# A nanobody against a Roadblock/LAMTOR2 domain protein

The target was a Roadblock/LAMTOR2 domain-containing protein from *Nitrososphaera viennensis*.

Target sequence: MHVGELSLEWLVKSHNDILIAALLEAEKPLDWYVREGMPVPNEETWRQMIIKVQLIMSMVKDASGYLGDFKHLSVQHELAVVRLFPVGRKKVLCIVSKPEPESKIIGLIREFITRINDL

Starting nanobody, numbered sequentially: QVQLQESGGGLVQAGGSLRLSCAASGSSLSNLLVTWYRQAPGKQREWVATMDEGGTPDYASSVEGRFTLSRDNAKNTVYLQMNSLKPEDTAVYYCNLPVGRFFYWGQGTQVTVSS

All structures and binding outcomes here were predicted from modelled interfaces, and none was measured.

## Round 1: L33D

The CDR1 mutation L33D lowered predicted affinity relative to the starting nanobody, which remained the parent. Neither sequence could be placed reliably on the target, so no contact could explain the cost of exchanging leucine for a charged aspartate.

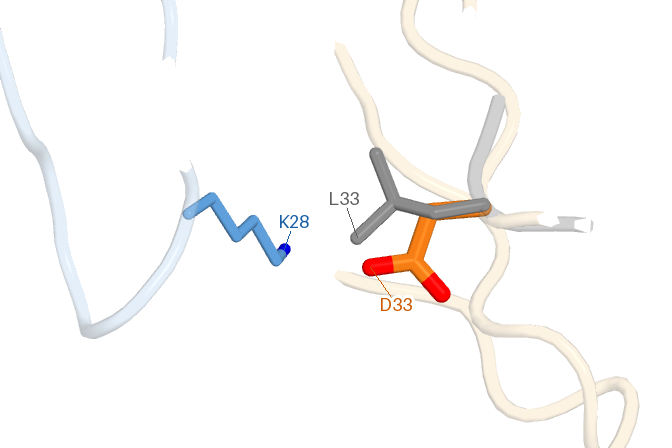
L33D near target Lys28, with the parent laid onto the new pose; the old side chain is gray, the new one orange and target residues blue. Dashes in these pictures mark polar contacts in a single prediction; some don't hold up in repeat predictions, and the text doesn't count them.

## Round 2: E53S

With E53S in CDR2, predicted affinity rose, and the variant became the parent. A well-defined binding mode emerged, in which Ser53 hydrogen-bonded to Glu111 on a target helix through both backbone and side chain. The original glutamate would probably have repelled that carboxylate, whereas a small hydroxyl could donate a hydrogen bond to it.

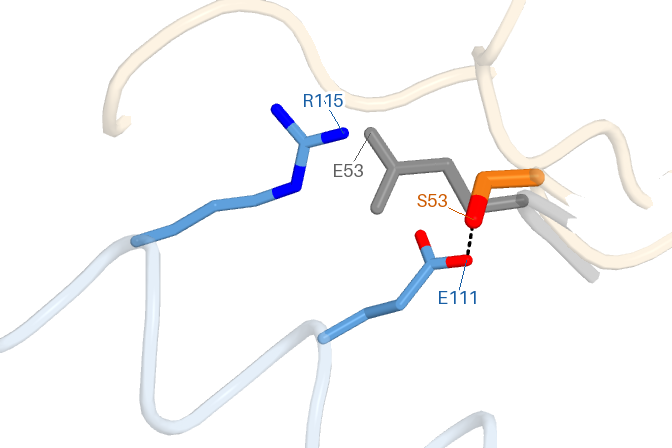
E53S with target Glu111 and Arg115.

## Round 3: D52L

The neighboring CDR2 mutation D52L was expected to give a stronger binder and was carried forward. Asp52 had only grazed target Glu111, but Leu52 rested against Gly107 and Leu108 of the same helix. Glycine leaves a helix surface open, and a nonpolar side chain plausibly suited this patch better than an acid. Binder Tyr37 also gained a hydrogen bond to target Ser14, although binder Leu33 and Trp105 lost their respective contacts with target Leu108 and Val3.

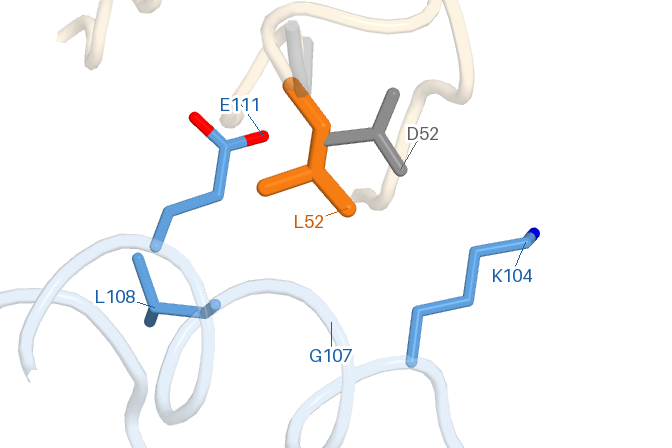
D52L with target Lys104, Gly107, Leu108 and Glu111.

## Round 4: S53D

Predicted affinity fell with S53D, and serine was retained. In the parent, Ser53 hydrogen-bonded to target Glu111 and Arg115, while Asp53 found no lasting partner. Binder Leu52 also came away from target Gly107, and new contacts at binder Leu33, Pro98 and Tyr104 evidently did not compensate. As in round 2, repulsion from Glu111 was the likely drawback of an acid here.

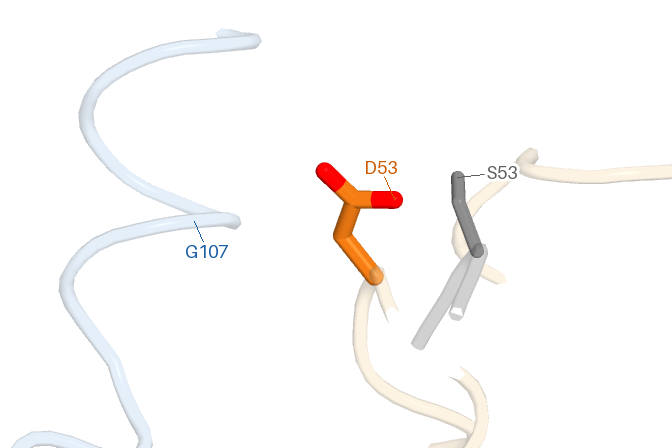
S53D near target Gly107, with the parent laid onto the new pose.

## Round 5: P98R

The CDR3 mutation P98R was expected to make a far weaker binder and was discarded. Pro98 had nestled among target Leu6, Trp10 and Arg115, and with arginine the complex could no longer be modelled with confidence. A long, positive side chain probably crowded this site and brought like charge close to Arg115.

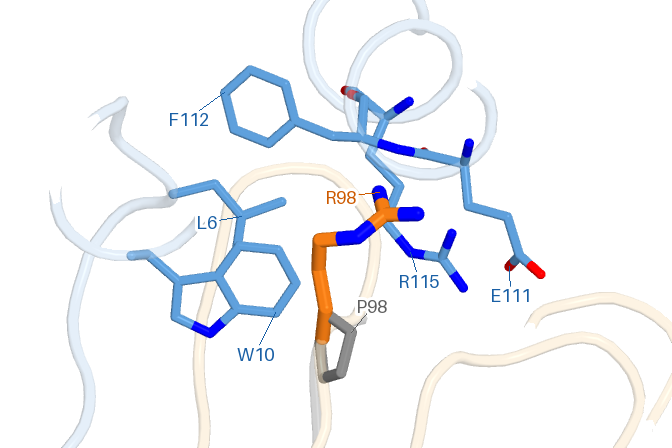
P98R laid onto the parent's pose, with target Leu6, Trp10, Glu111, Phe112 and Arg115.

## Round 6: F102Y

F102Y, also in CDR3, left predicted affinity essentially unchanged, so the parent stood. Either ring lay against Val3 and Glu5 on a target strand, and the added hydroxyl found no hydrogen-bonding partner on the target. Elsewhere, binder Tyr37 gained contact with target Lys13, while binder Arg101 lost its hydrogen bond to the backbone of target Ile116.

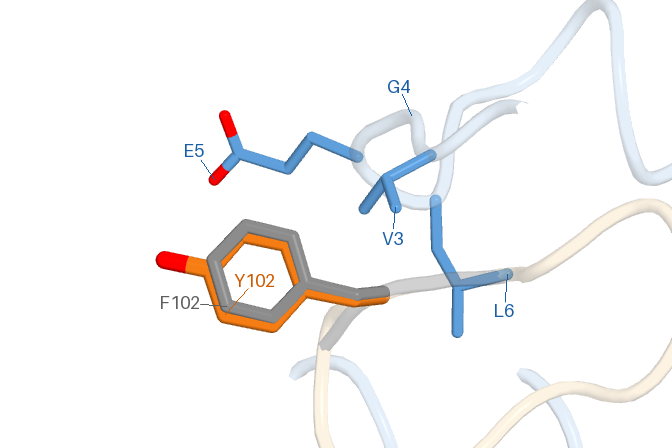
F102Y with target Val3, Gly4, Glu5 and Leu6.

## Round 7: R101G

Predicted affinity fell sharply with the CDR3 mutation R101G, which was not kept. Arg101 had paired backbone to backbone with target Leu6 and hydrogen-bonded to the main chain of target Ile116. The variant had no reliable placement. Glycine can still make backbone bonds, so its flexibility may have unsettled the pairing, in addition to any cost of losing the side chain.

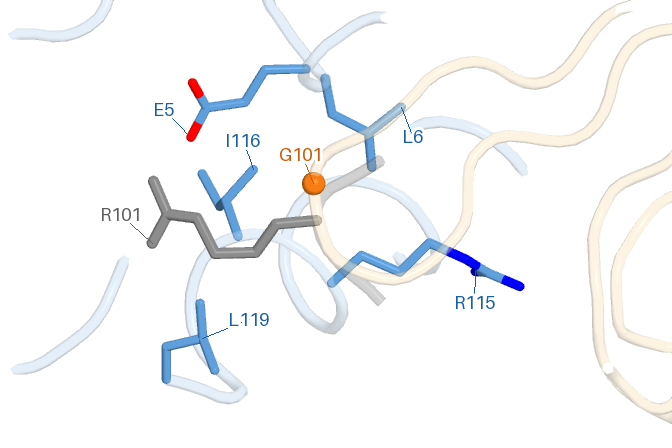
R101G laid onto the parent's pose, with target Glu5, Leu6, Arg115, Ile116 and Leu119.

## Round 8: F103G

The CDR3 variant F103G was expected to be a much weaker binder, and the parent was retained. Phe103 had shared a backbone hydrogen bond with target Gly4 while covering Gly4, Glu5, Leu6 and Trp10. With glycine, no convincing complex emerged. Removing the side chain presumably both uncovered this surface and loosened the segment that paired with the target strand.

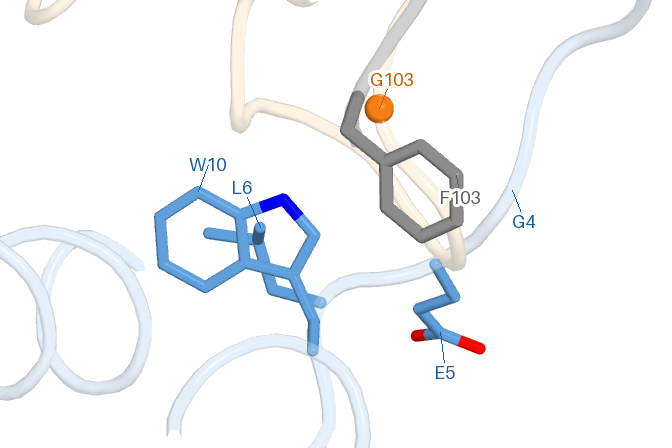
F103G laid onto the parent's pose, with target Gly4, Glu5, Leu6 and Trp10.

## Round 9: S53Q and G100N

Together, S53Q in CDR2 and G100N in CDR3 caused a large fall in predicted affinity, and both were dropped. Ser53 had bonded to target Glu111 and Arg115, and Gly100 had lightly brushed target Leu6 and Arg115. The double mutant lacked a dependable binding mode. Glutamine may have been too long to reproduce the serine bonds, or asparagine may have strained the loop, but their effects could not be separated.

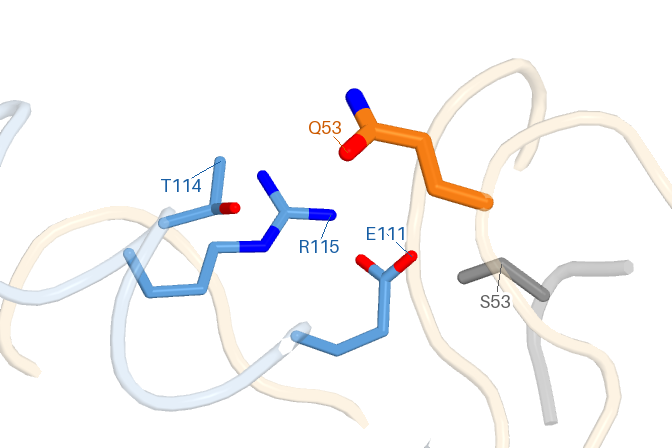
S53Q with target Glu111, Thr114 and Arg115.

## Round 10: T50G

T50G in CDR2 lowered predicted affinity and was set aside. Thr50 had made only marginal contact with target Ser14, and Gly50 made none that persisted. The losses spread further: binder Tyr37 and Trp47 both disengaged from Ser14, and binder Leu52 from target Gly107. Threonine therefore seemed to matter by supporting its neighbors.

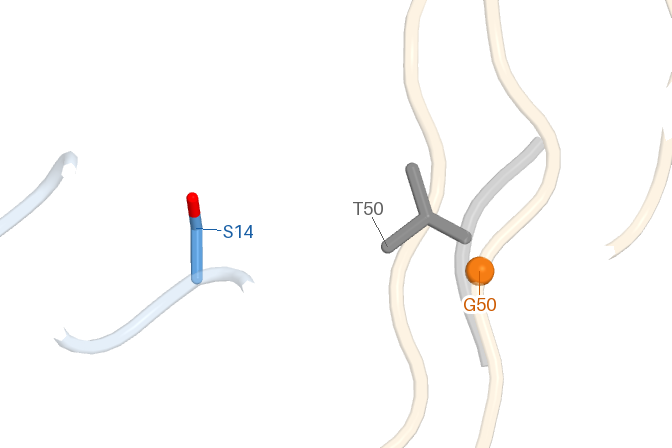
T50G with target Ser14.

## Round 11: D58S

The CDR2 variant D58S was expected to be a stronger binder and became the parent. Serine, like aspartate, hydrogen-bonded to target His15 and lay against target Lys104, so the local contacts did not explain the gain. Removing a negative charge near target Glu102 may have helped. Farther away, binder Leu33 gained contact with target Trp10.

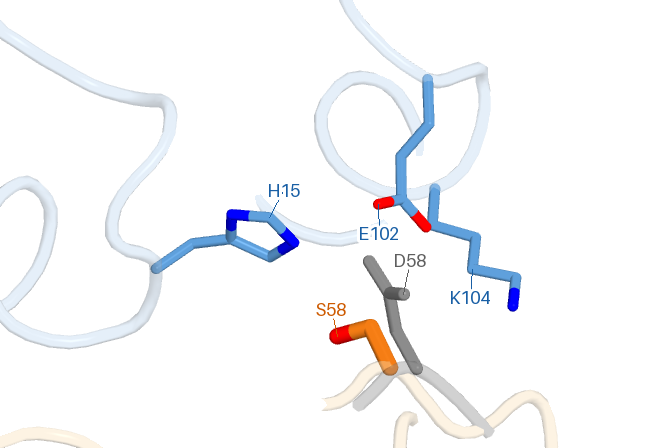
D58S with target His15, Glu102 and Lys104.

## Round 12: L52Y

With L52Y, predicted affinity dropped steeply, and leucine stayed. Leu52 had fitted against target Gly107 and Leu108, whereas the tyrosine variant could not be positioned with confidence. Taken with round 3, this suggested a patch that welcomed a medium-sized aliphatic group but had little room for a long, rigid phenol.

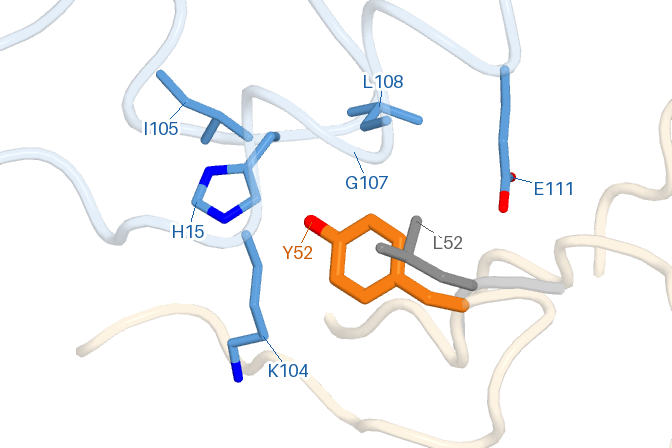
L52Y with target His15, Lys104, Ile105, Gly107, Leu108 and Glu111.

## Round 13: P57T and F103E

Predicted affinity rose when P57T in CDR2 was combined with F103E in CDR3, and both entered the parent. Thr57 preserved proline's backbone hydrogen bond to target Lys104. Glu103 kept the backbone pairing with target Gly4 and still lay against Gly4 and Trp10, but gave up the ring's contacts with target Glu5 and Leu6. Binder Ser58 also lost contact with Lys104. These changes did not account for the gain, and this round alone could credit neither mutation.

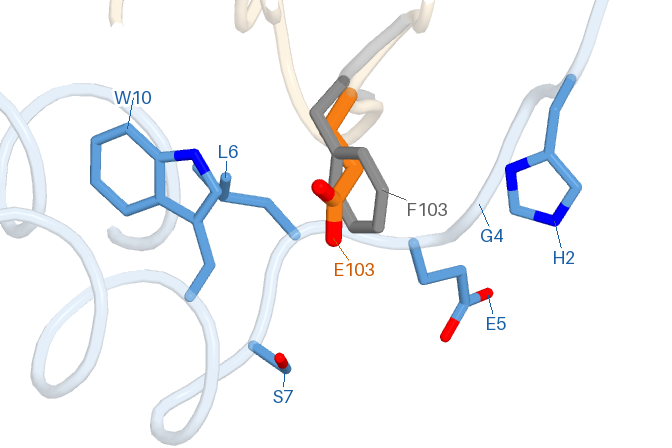
F103E with target His2, Gly4, Glu5, Leu6, Ser7 and Trp10.

## Round 14: F102Y

Repeated in the new parent, F102Y left predicted affinity about level and was not adopted. Tyrosine again met target Val3 and Glu5 just as phenylalanine did. In both backgrounds, the shared aromatic ring appeared sufficient for this contact.

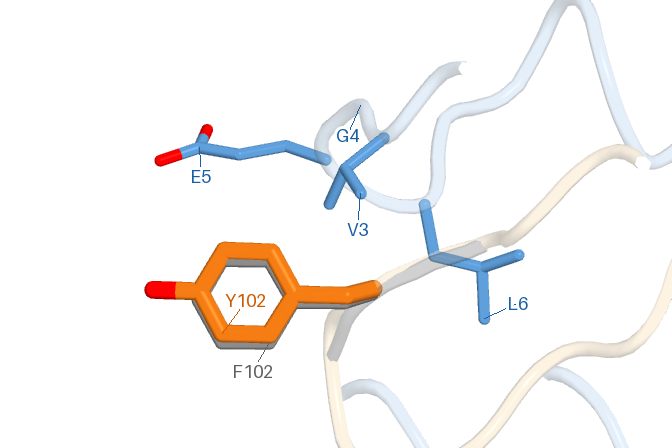
F102Y beside target Val3, Gly4, Glu5 and Leu6.

## Round 15: P98A

P98A in CDR3 was expected to yield a stronger binder and was carried forward. Pro98 had pressed against target Leu6, Trp10 and Arg115. Ala98 kept the Leu6 contact and engaged Arg115 through a backbone hydrogen bond, as binder Asn31 and Gly100 now did too. Binder Glu103 gained contact with Leu6, while binder Phe102 lost target Val3. In contrast to the bulky arginine of round 5, alanine probably fitted the site while letting the loop settle around Arg115.

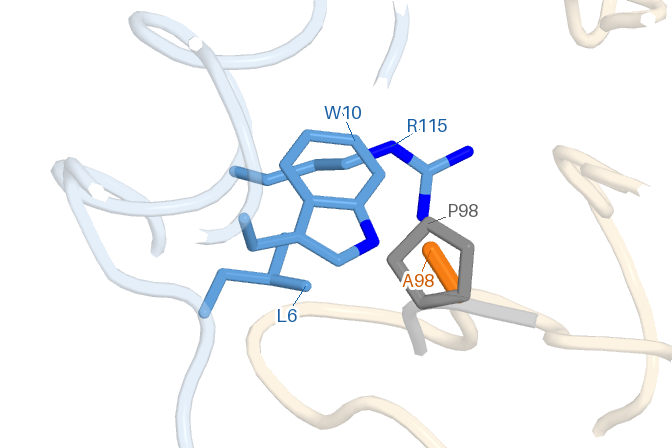
P98A with target Leu6, Trp10 and Arg115.

## Round 16: E103F

The reversion E103F lowered predicted affinity, so glutamate remained. Phenylalanine kept all of glutamate's contacts and added target Glu5. However, binder Ala98 shifted from target Leu6 to Trp10, and binder Ser58 lost a hydrogen bond that the parent made to target Glu102. This comparison isolated position 103 and favored glutamate in this background, though the contacts gave no clear reason. It also suggested that the trouble with glycine in round 8 had been the absence of any side chain, since an aromatic ring was dispensable.

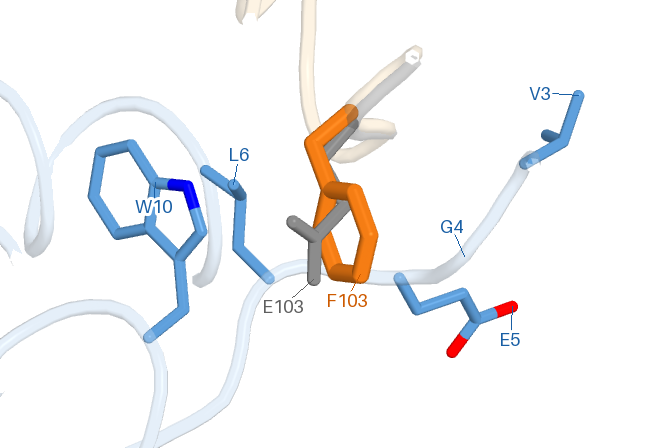
E103F with target Val3, Gly4, Glu5, Leu6 and Trp10.

## The final design and the target's preferences

The best design was that of round 15, carrying D52L, E53S, P57T, D58S, P98A and F103E. It had a confidently modelled interface and was expected to be a far stronger binder than the starting nanobody.

Final sequence: QVQLQESGGGLVQAGGSLRLSCAASGSSLSNLLVTWYRQAPGKQREWVATMLSGGTTSYASSVEGRFTLSRDNAKNTVYLQMNSLKPEDTAVYYCNLAVGRFEYWGQGTQVTVSS

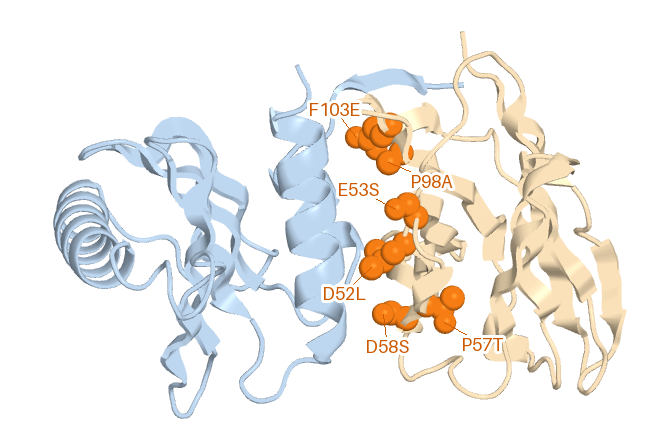
The final complex, with the target pale blue, the binder pale orange and side chains that differ from the start as orange spheres.

The predictions favored a binder that paired with the target's N-terminal strand, the backbones of binder residues 101, 103 and 105 bonding to target Leu6, Gly4 and His2. Along this stretch they preferred arginine to glycine at 101, accepted phenylalanine or tyrosine at 102, and ranked glutamate above phenylalanine at 103. At 98 they favored a small alanine, with the binder backbone at 31, 98 and 100 gathered around target Arg115.

In CDR2, the models preferred a moderately sized hydrophobe at 52, against target Gly107 and Leu108, and small, neutral hydroxyl side chains at 53 and 58, facing target Glu111 and Glu102. Binder Thr50 and the framework residues Tyr37 and Trp47 held the region around target Ser14, while binder Leu33 and Asn96 met target Trp10.

The predictions argued against acids at binder positions 52, 53 and 58 and, less certainly, 33. They also disfavored bulky replacements such as tyrosine at 52 or arginine at 98, and glycine at 50, 101 or 103.